Q: The target is a short chain dehydrogenase from Gammaproteobacteria, possibly one domain of it: MPRLEDKVAIITGGAAGIGLATVHEQTTEHFDRVMAVNVRGVFLGMKYALPHMLKAKSGSIINMSSVAGLDGFGNLSPYVASKHAVVGLTKSAALEAASSGVRVNSVHPSPIHTRMMRAIEESMNPSHAKEVQSQFEQNIPMQHYGEPIDVANLVLFLASDDSSFITGCQYRVDGGMGAS

The starting minibinder has 76 residues: MTFAEVYEILQDAYDEVAEYVDPDEDEFNDEMEDLLKKELPDYNVRQIGDGGNFILIPKNLDDDDLTLITASFFFF

A model of the two together, with the target as the first chain:
């Protein structure tokens, strides 16, 4: 598979803190921030890129969502809603762009072994971060976090001509979480 | 550079800037942009909207030959 450095614009969002709360206890400020980062960021990225891709009649958009974009998780309602909204953006853009040869798909990871996940685990229980990790891993059928390379391999496939007939799709890279 | 390597650089940059600028303040995005330009010299870095979103375009790629990958951090 070709490396990404020759073909890729990457759009990133900033962070909102952990928003664990029942629905009625979620603040509107947290809701608005999560939506601005996770949804409007994706929308603006596509708004920027699509005119160029449609003119070129070539392009692949890969929107990063989450298993939370396909499944429900309690106490995370703004995050879950934001990741589901990415699916809607993906499907709509894919239908509009298809006749120009531009593809639009979304990727749905489970927890991935990153410094970000280390920080979350330590934040939840500073003296027992490995136990937090074990608890998250128990919810993954393959029994471990994914690695950044697991996500990157799917992204490379979706960016390449090997996926030329694939658009509007939602791809899990979740160690089996979504199969149950 | 792989997507995974870029993703880690983004997280490290966020953690560094967040130590001295509140992520809710307007100047956070400007500080992030400055740091990302330094850490990713082979990329054009541009803020897009508010809320900490950036476009990273390899300098050897023009706008008409794009594969766009959108990412937000996995945050809670």
């Amino acid at each position: 598979m070709p490396r990404l450095e020759d073909k890729v614009a990457i759009i990133t969002g900033g962070a909102a803190g952990i928003g664990l709360a029942t629905v009625h206890e979620q603040t509107t400020e947290h809701f608005d921030r999560v939506m601005a980062v996770n949804v409007r960021g994706v929308f603006l990225g596509m708004k920027y890129a699509l005119p160029h891709m449609l003119k070129a009649k070539s392009g692949s958009i890969i929107n990063m969502s989450s298993v939370a974009g396909l499944d429900g998780f309690g106490n995370l309602s703004p995050y879950v809603a934001s990741k589901h909204a990415v699916v809607g953006l993906t499907k709509s853009a894919a239908l509009e762009a298809a006749s120009s040869g531009v593809r639009v798909n979304s990727v749905h990871p489970s927890p991935i072994h990153t410094r970000m996940m280390r920080a979350i685990e330590e934040s939840m229980n500073p003296s027992h971060a490995k136990e937090v990790q074990s608890q998250f891993e128990q919810n993954i059928p393959m029994q471990h976090y994914g690695e950044p390379i697991d996500v990157a391999n799917l992204v490379l496939f979706l960016a390449s001509d090997d996926s030329s007939f694939i658009t509007g799709c939602q791809y899990r890279v979740d160690g089996g979480m979504g199969a149950s | 550079m792989t997507f995974a390597e870029v993703y880690e650089i983004l997280q490290d940059a966020y953690d560094e800037v967040a130590e001295y600028v509140d992520p809710d303040e307007d100047e956070f995005n400007d500080e992030m942009e400055d740091l990302l330009k330094k850490e990713l010299p082979d990329y054009n870095v541009r803020q897009i909207g508010d809320g900490g979103n950036f476009i990273l375009i390899p300098k050897n790629l023009d706008d008409d030959d794009l594969t766009l990958i959108t990412a937000s951090f996995f945050f809670f």

Where do they meet?

A: The binder's third strand pairs with target I62 and M64, its second strand rests on target Y48, and its acidic residues reach target R33, R40 and R115. All structures and binding effects here are computed, not measured. Swaps always name binder residues.

Q: F75, in the third strand, only grazes target Y79 and M116. How does F75M affect binding?

A: Predicted binding is about unchanged, so the starting design remains the current lead. M75 meets target I18 and I120, but binder F3 and L61 lose contacts, perhaps offsetting that.

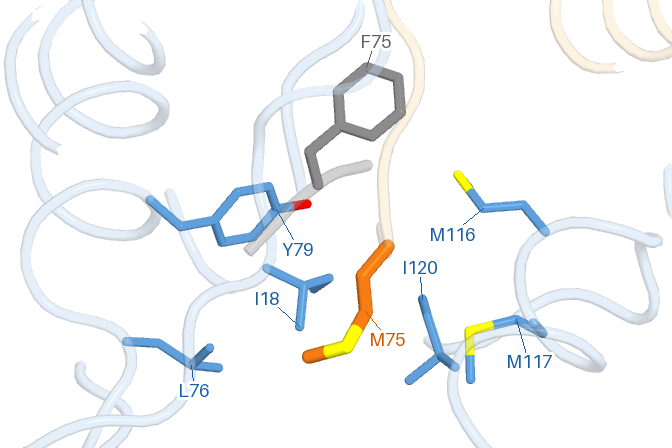
F75M near target I18, Y79 and I120, with the old binder overlaid on the new pose, the old side chain gray, the new orange and target residues blue. Each close-up shows one of several predicted models, with close polar atoms joined by dashes; the description keeps to bonds found in a majority of the models.

Q: T67, in the same strand, touches target K7 and S60. Would T67V bind less well?

A: No, it is predicted to bind better and becomes the current lead. V67 forms backbone hydrogen bonds with target K7 and A9 and contacts V8 and A159. Valine keeps threonine's strand-friendly branching without the hydroxyl, probably suiting these nonpolar neighbours.

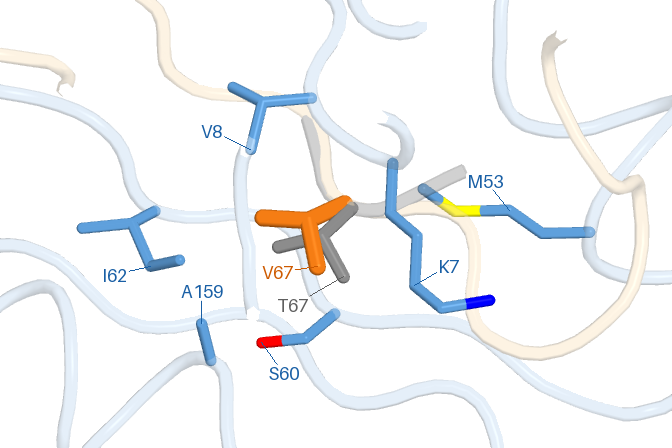
T67V with target K7, V8 and A159.

Q: Loop residue D24 salt-bridges target R33, and second-strand F54 pairs with target T12. Is D24A/F54P positive, negative or null for affinity?

A: Negative in the prediction. A24 keeps only a backbone bond to target R33, though binder D26 picks up the bridge. P54 shifts to target G13. Proline lacks an amide hydrogen and may disturb strand pairing.

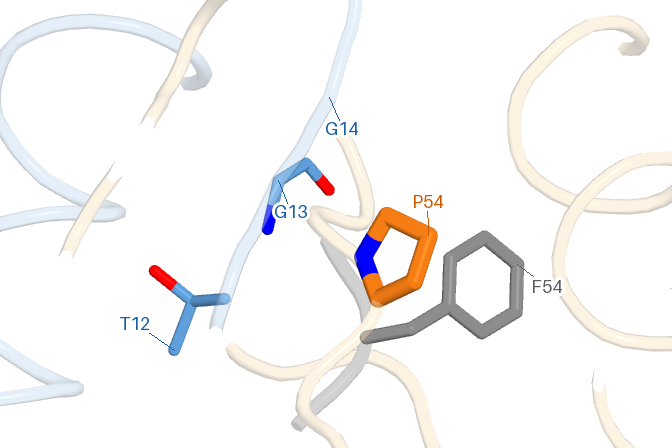
F54P with target T12, G13 and G14.

Q: D15, in the first helix, bridges target R115, third-strand I69 touches target V8 and V155, and F75 skims target M116. Does binding survive D15N/I69F/F75M intact?

A: No, modelled binding weakens. N15 loses the bridge, while F69 keeps its backbone bonds but now meets target I62 and M64 instead of V8. F75M was neutral earlier, so the lost charge or bulkier ring seems likelier to be responsible.

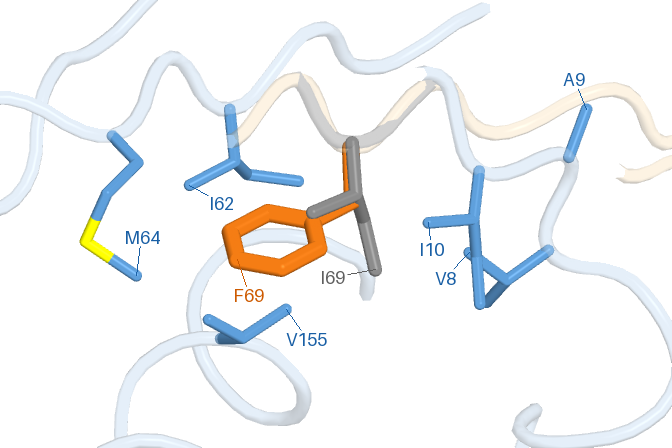
I69F with target V8, I62, M64 and V155.

Q: In the first helix, Q11 touches target R115 and Y14 target A15, while third-strand F73 brushes target M116. What comes of Q11L/Y14F/F73L?

A: Predicted binding is impaired. F14 and L73 contact much the same partners as before, but L11 finds no steady one. Leucine probably makes a poor neighbour for the target's charged arginine.

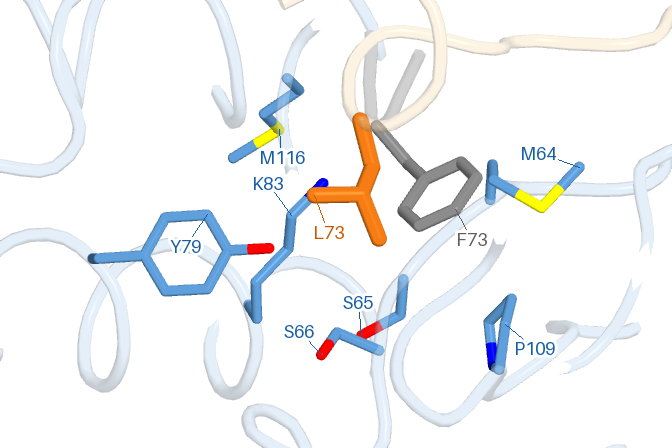
F73L with target Y79, K83 and M116.

Q: Second-strand I55 touches target I11 and Y48, and loop residue L66 touches target M53. Would I55L/L66M bind less well than the current lead?

A: No, the model favors it, and both swaps carry forward. L55 keeps the same partners, while M66 adds target Y48 and A49. Methionine's flexible length may fit that helix face better, though neither swap is isolated.

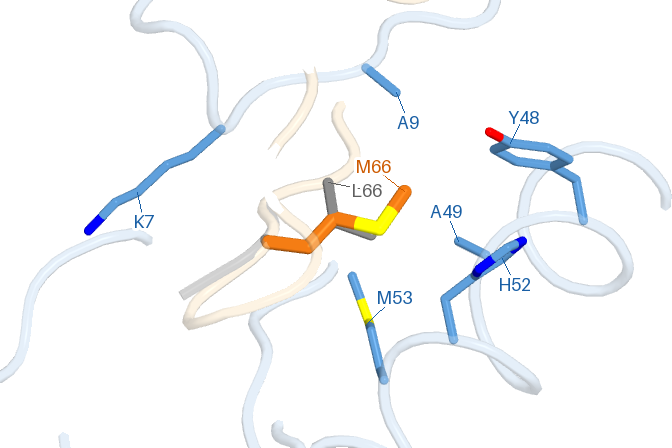
L66M with target Y48, A49 and M53.

Q: M1 grazes target R3, Q11 touches target R115, first-strand Y43 has no steady partner, and loop residue L61 touches target K7. How does M1E/Q11T/Y43F/L61P rate?

A: Strongly negative for predicted affinity. F43 gains target L4, but E1 sits near the like-charged target E5, T11 hardly reaches R115, and P61 loses contact. Repulsion and lost packing may add up.

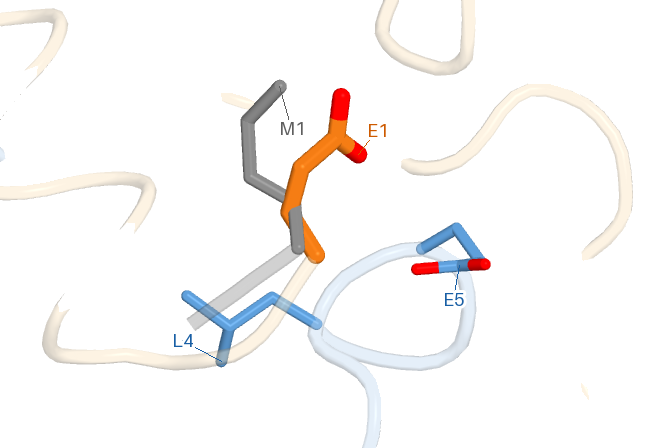
M1E with target L4 and E5.

Q: Loop residue N53 hydrogen-bonds to the backbone of target T12 and V37, L55 touches target I11 and Y48, and loop residue D65 bridges target K7. Does binding withstand N53H/L55I/D65K?

A: No, it is expected to weaken. H53 shifts to target A36, I55 keeps only Y48, and K65 loses the bridge. Replacing an acid with lysine beside a target lysine is one plausible cost.

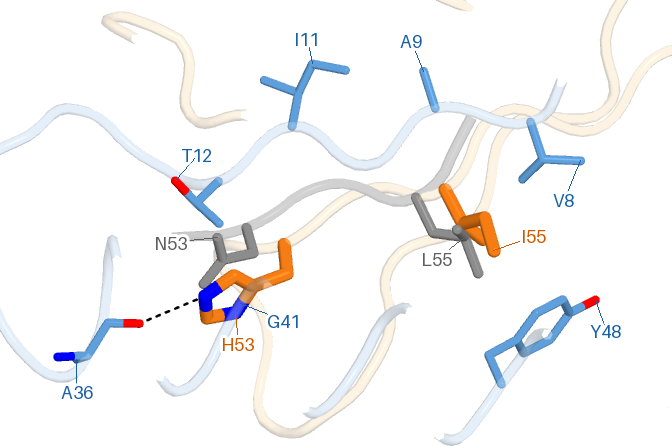
N53H and L55I with target I11, T12, A36 and Y48.

Q: D15 bridges target R115, second-strand L56 pairs with target I10, and third-strand A71 touches target M64. Characterise the outcome of D15E/L56I/A71M.

A: Predicted binding improves, making this the current lead. E15 keeps the bridge, I56 keeps the pairing, and M71 contacts target I10 as well as M64. The longer side chain may fill space that alanine leaves empty, but the swaps share the credit.

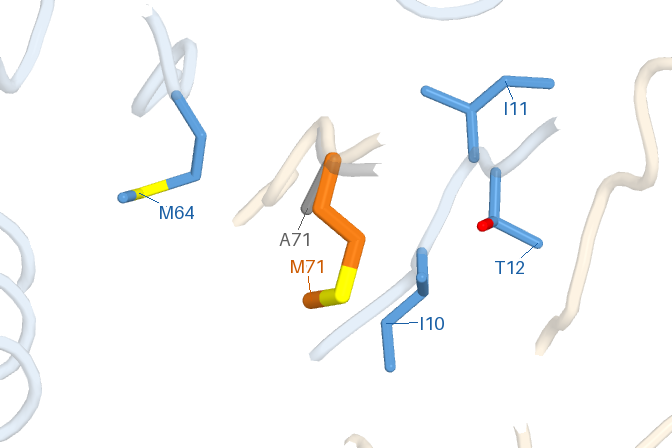
A71M with target I10, T12 and M64.

Q: Loop residues I48 and L61 touch target L44 and K7, F54 pairs with target T12, and third-strand F74 contacts target A15, G17, I18, Y79 and M116. Would I48D/F54S/L61I/F74Q bind less well?

A: Yes, far less well by prediction. D48 loses contact, S54 shifts to target G13, and I61 moves to I10. Q74 hydrogen-bonds to target N38 but covers less of the ring's patch. Polar replacements probably sacrifice valuable hydrophobic burial.

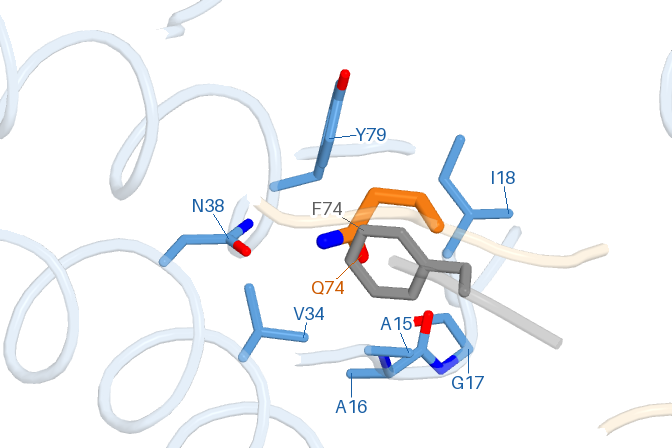
F74Q with target A15, I18, N38 and Y79.

Q: First-helix Y7 touches target T114, and L55 rests on target Y48. Is Y7R/L55A positive, negative or null?

A: Negative, the model suggests. R7 meets target P148 instead, and A55 no longer reaches Y48. Alanine is probably too short to cover that ring.

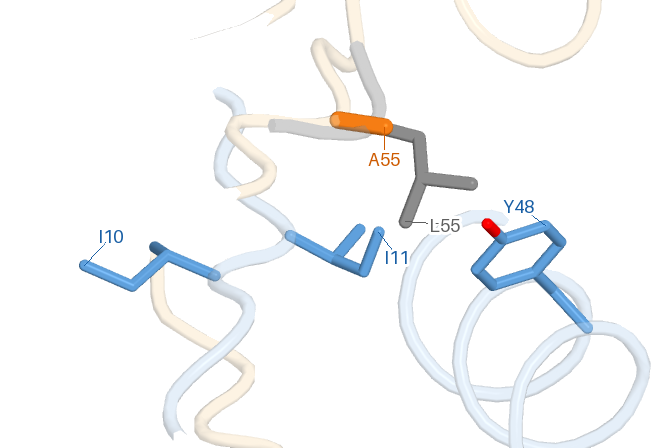
L55A with target I10, I11 and Y48.

Q: Q11 touches target R115, loop residue G51 skims target A36 and R40, third-strand S72 hydrogen-bonds to target N38 and K83, and F73 pairs with target G13 and A15. Does binding survive Q11E/G51D/S72T/F73I?

A: Yes, and it is predicted to improve, so all four join the current lead. E11 bridges target R115 and D51 bridges R40. T72 keeps the N38 bond and adds packing against V37, while I73 preserves the pairing. Matching acids to arginines likely contributes.

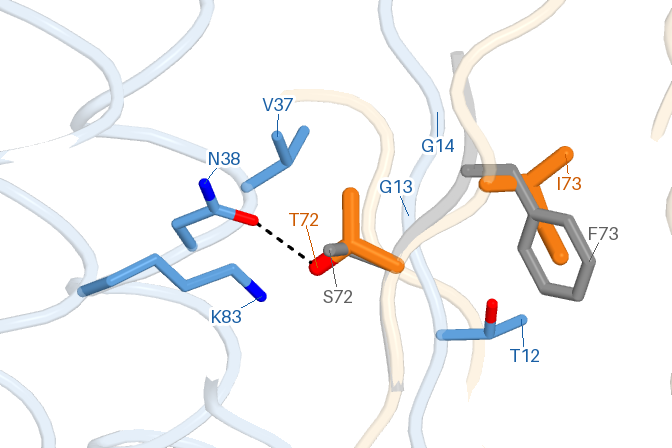
S72T and F73I with target G13, V37, N38 and K83.

Q: Loop residues D64 and D65 hydrogen-bond to target K7 and S58, F74 covers the patch around target I18 and Y79, and F75 now lies along target G14 to G17. What follows from D64R/D65Q/F74Q/F75M?

A: Computed binding is greatly impaired. R64 and Q65 trade partners, Q74 loses target A15 and I18, and M75 loses its backbone pairing. F74Q features in another large drop, which suggests, without proving, that the ring matters.

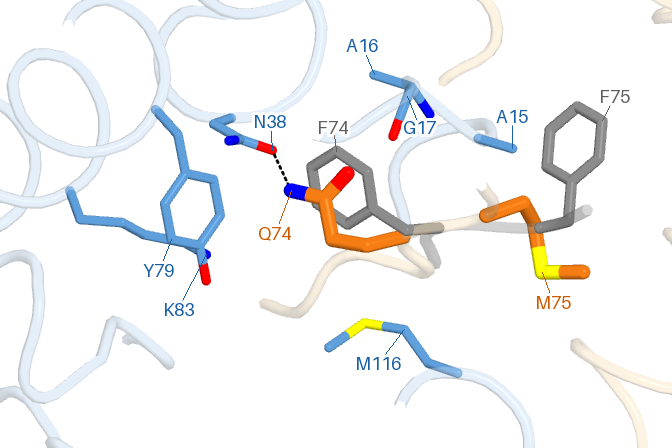
F74Q and F75M with target A15, G17, N38 and Y79.

Q: Second-helix E39 has no steady partner, N53 bonds to target A36, M66 touches target Y48, A49 and M53, and T72 contacts target V37 and N38. Would E39K/N53H/M66L/T72D bind less well?

A: Yes, according to the prediction. K39 stays unengaged and H53 gains contacts, but L66 loses target Y48 and A49, and D72 gives up V37 and N38 for a bridge to K83. The lost packing may outweigh that bridge.

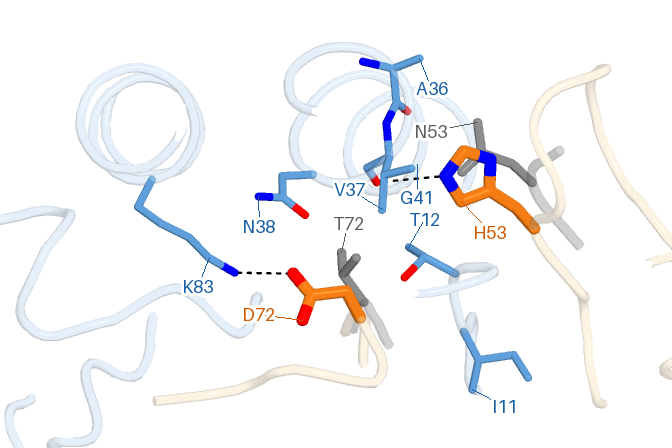
N53H and T72D with target V37, N38, G41 and K83.

Q: First-helix A4 brushes target P148, Y14 touches target G13 and bonds to G14, D65 bonds to target S58, and F75 lines target G14 to G17. Rate A4Y/Y14M/D65G/F75L.

A: Negative for modelled affinity. Y4 gains packing on target P148 and A152, but M14 loses the hydrogen bond, G65 keeps only a backbone bond, and L75 makes just glancing contact. Flat rings may suit this glycine-rich stretch better.

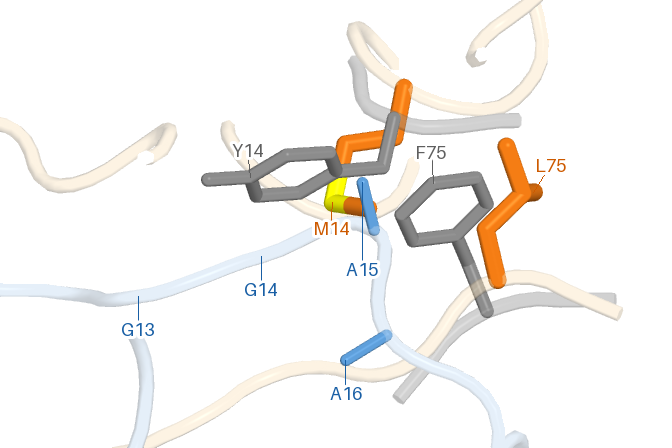
F75L and Y14M with target G13, G14, A15 and A16.

Q: First-helix D12 bridges target R115. Does binding come through D12E intact?

A: Yes, predicted binding is about the same, and the current lead stands. E12 keeps the bridge and adds packing, but binder E8 and E11 lose theirs. These acids may be competing for one arginine.

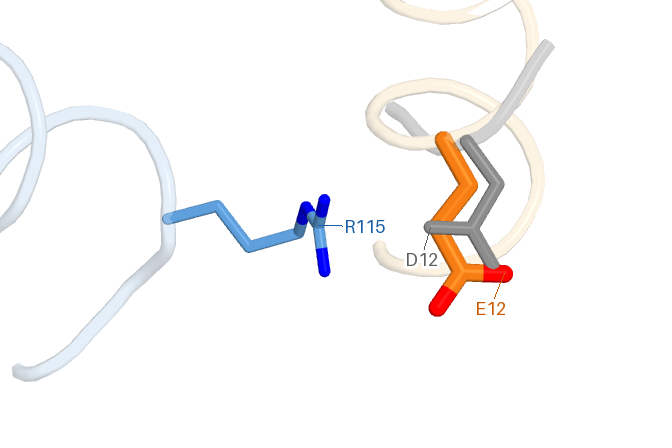
D12E with target R115.

Q: Which design is best overall?

A: The one carrying Q11E/D15E/G51D/I55L/L56I/L66M/T67V/A71M/S72T/F73I. It is predicted to bind far better than the start, with a confidently modelled interface.

Its sequence is: MTFAEVYEILEDAYEEVAEYVDPDEDEFNDEMEDLLKKELPDYNVRQIGDDGNFLIIPKNLDDDDMVLITMTIFFF

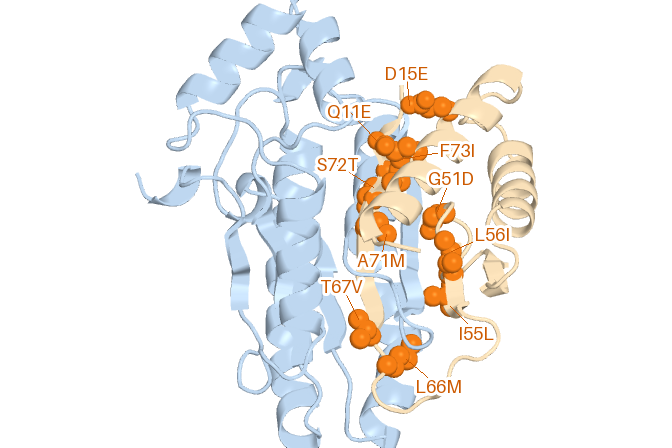
The final complex, with the target pale blue, the binder pale orange and side chains that differ from the start as orange spheres.

Q: What does this target want from a binder?

A: The predictions favor a third strand that pairs with target K7 to G17 and I62 to M64, with hydrophobic side chains at binder positions 67, 68, 69 and 71. Valine at 67 is the only gain traced to a single swap; the other preferences rest mostly on combined swaps.

They also favor leucine at 55 and methionine at 66 against target Y48, threonine at 72 beside V37 and N38, and aromatics at 14, 74 and 75 around the glycine-rich stretch. Acids at 11, 12 and 15 suit target R115, and one at 51 suits R40.

They disfavor polar replacements at 48 and 74, alanine at 55, proline at 54 or 61, histidine at 53, and like charges beside target E5 or K7.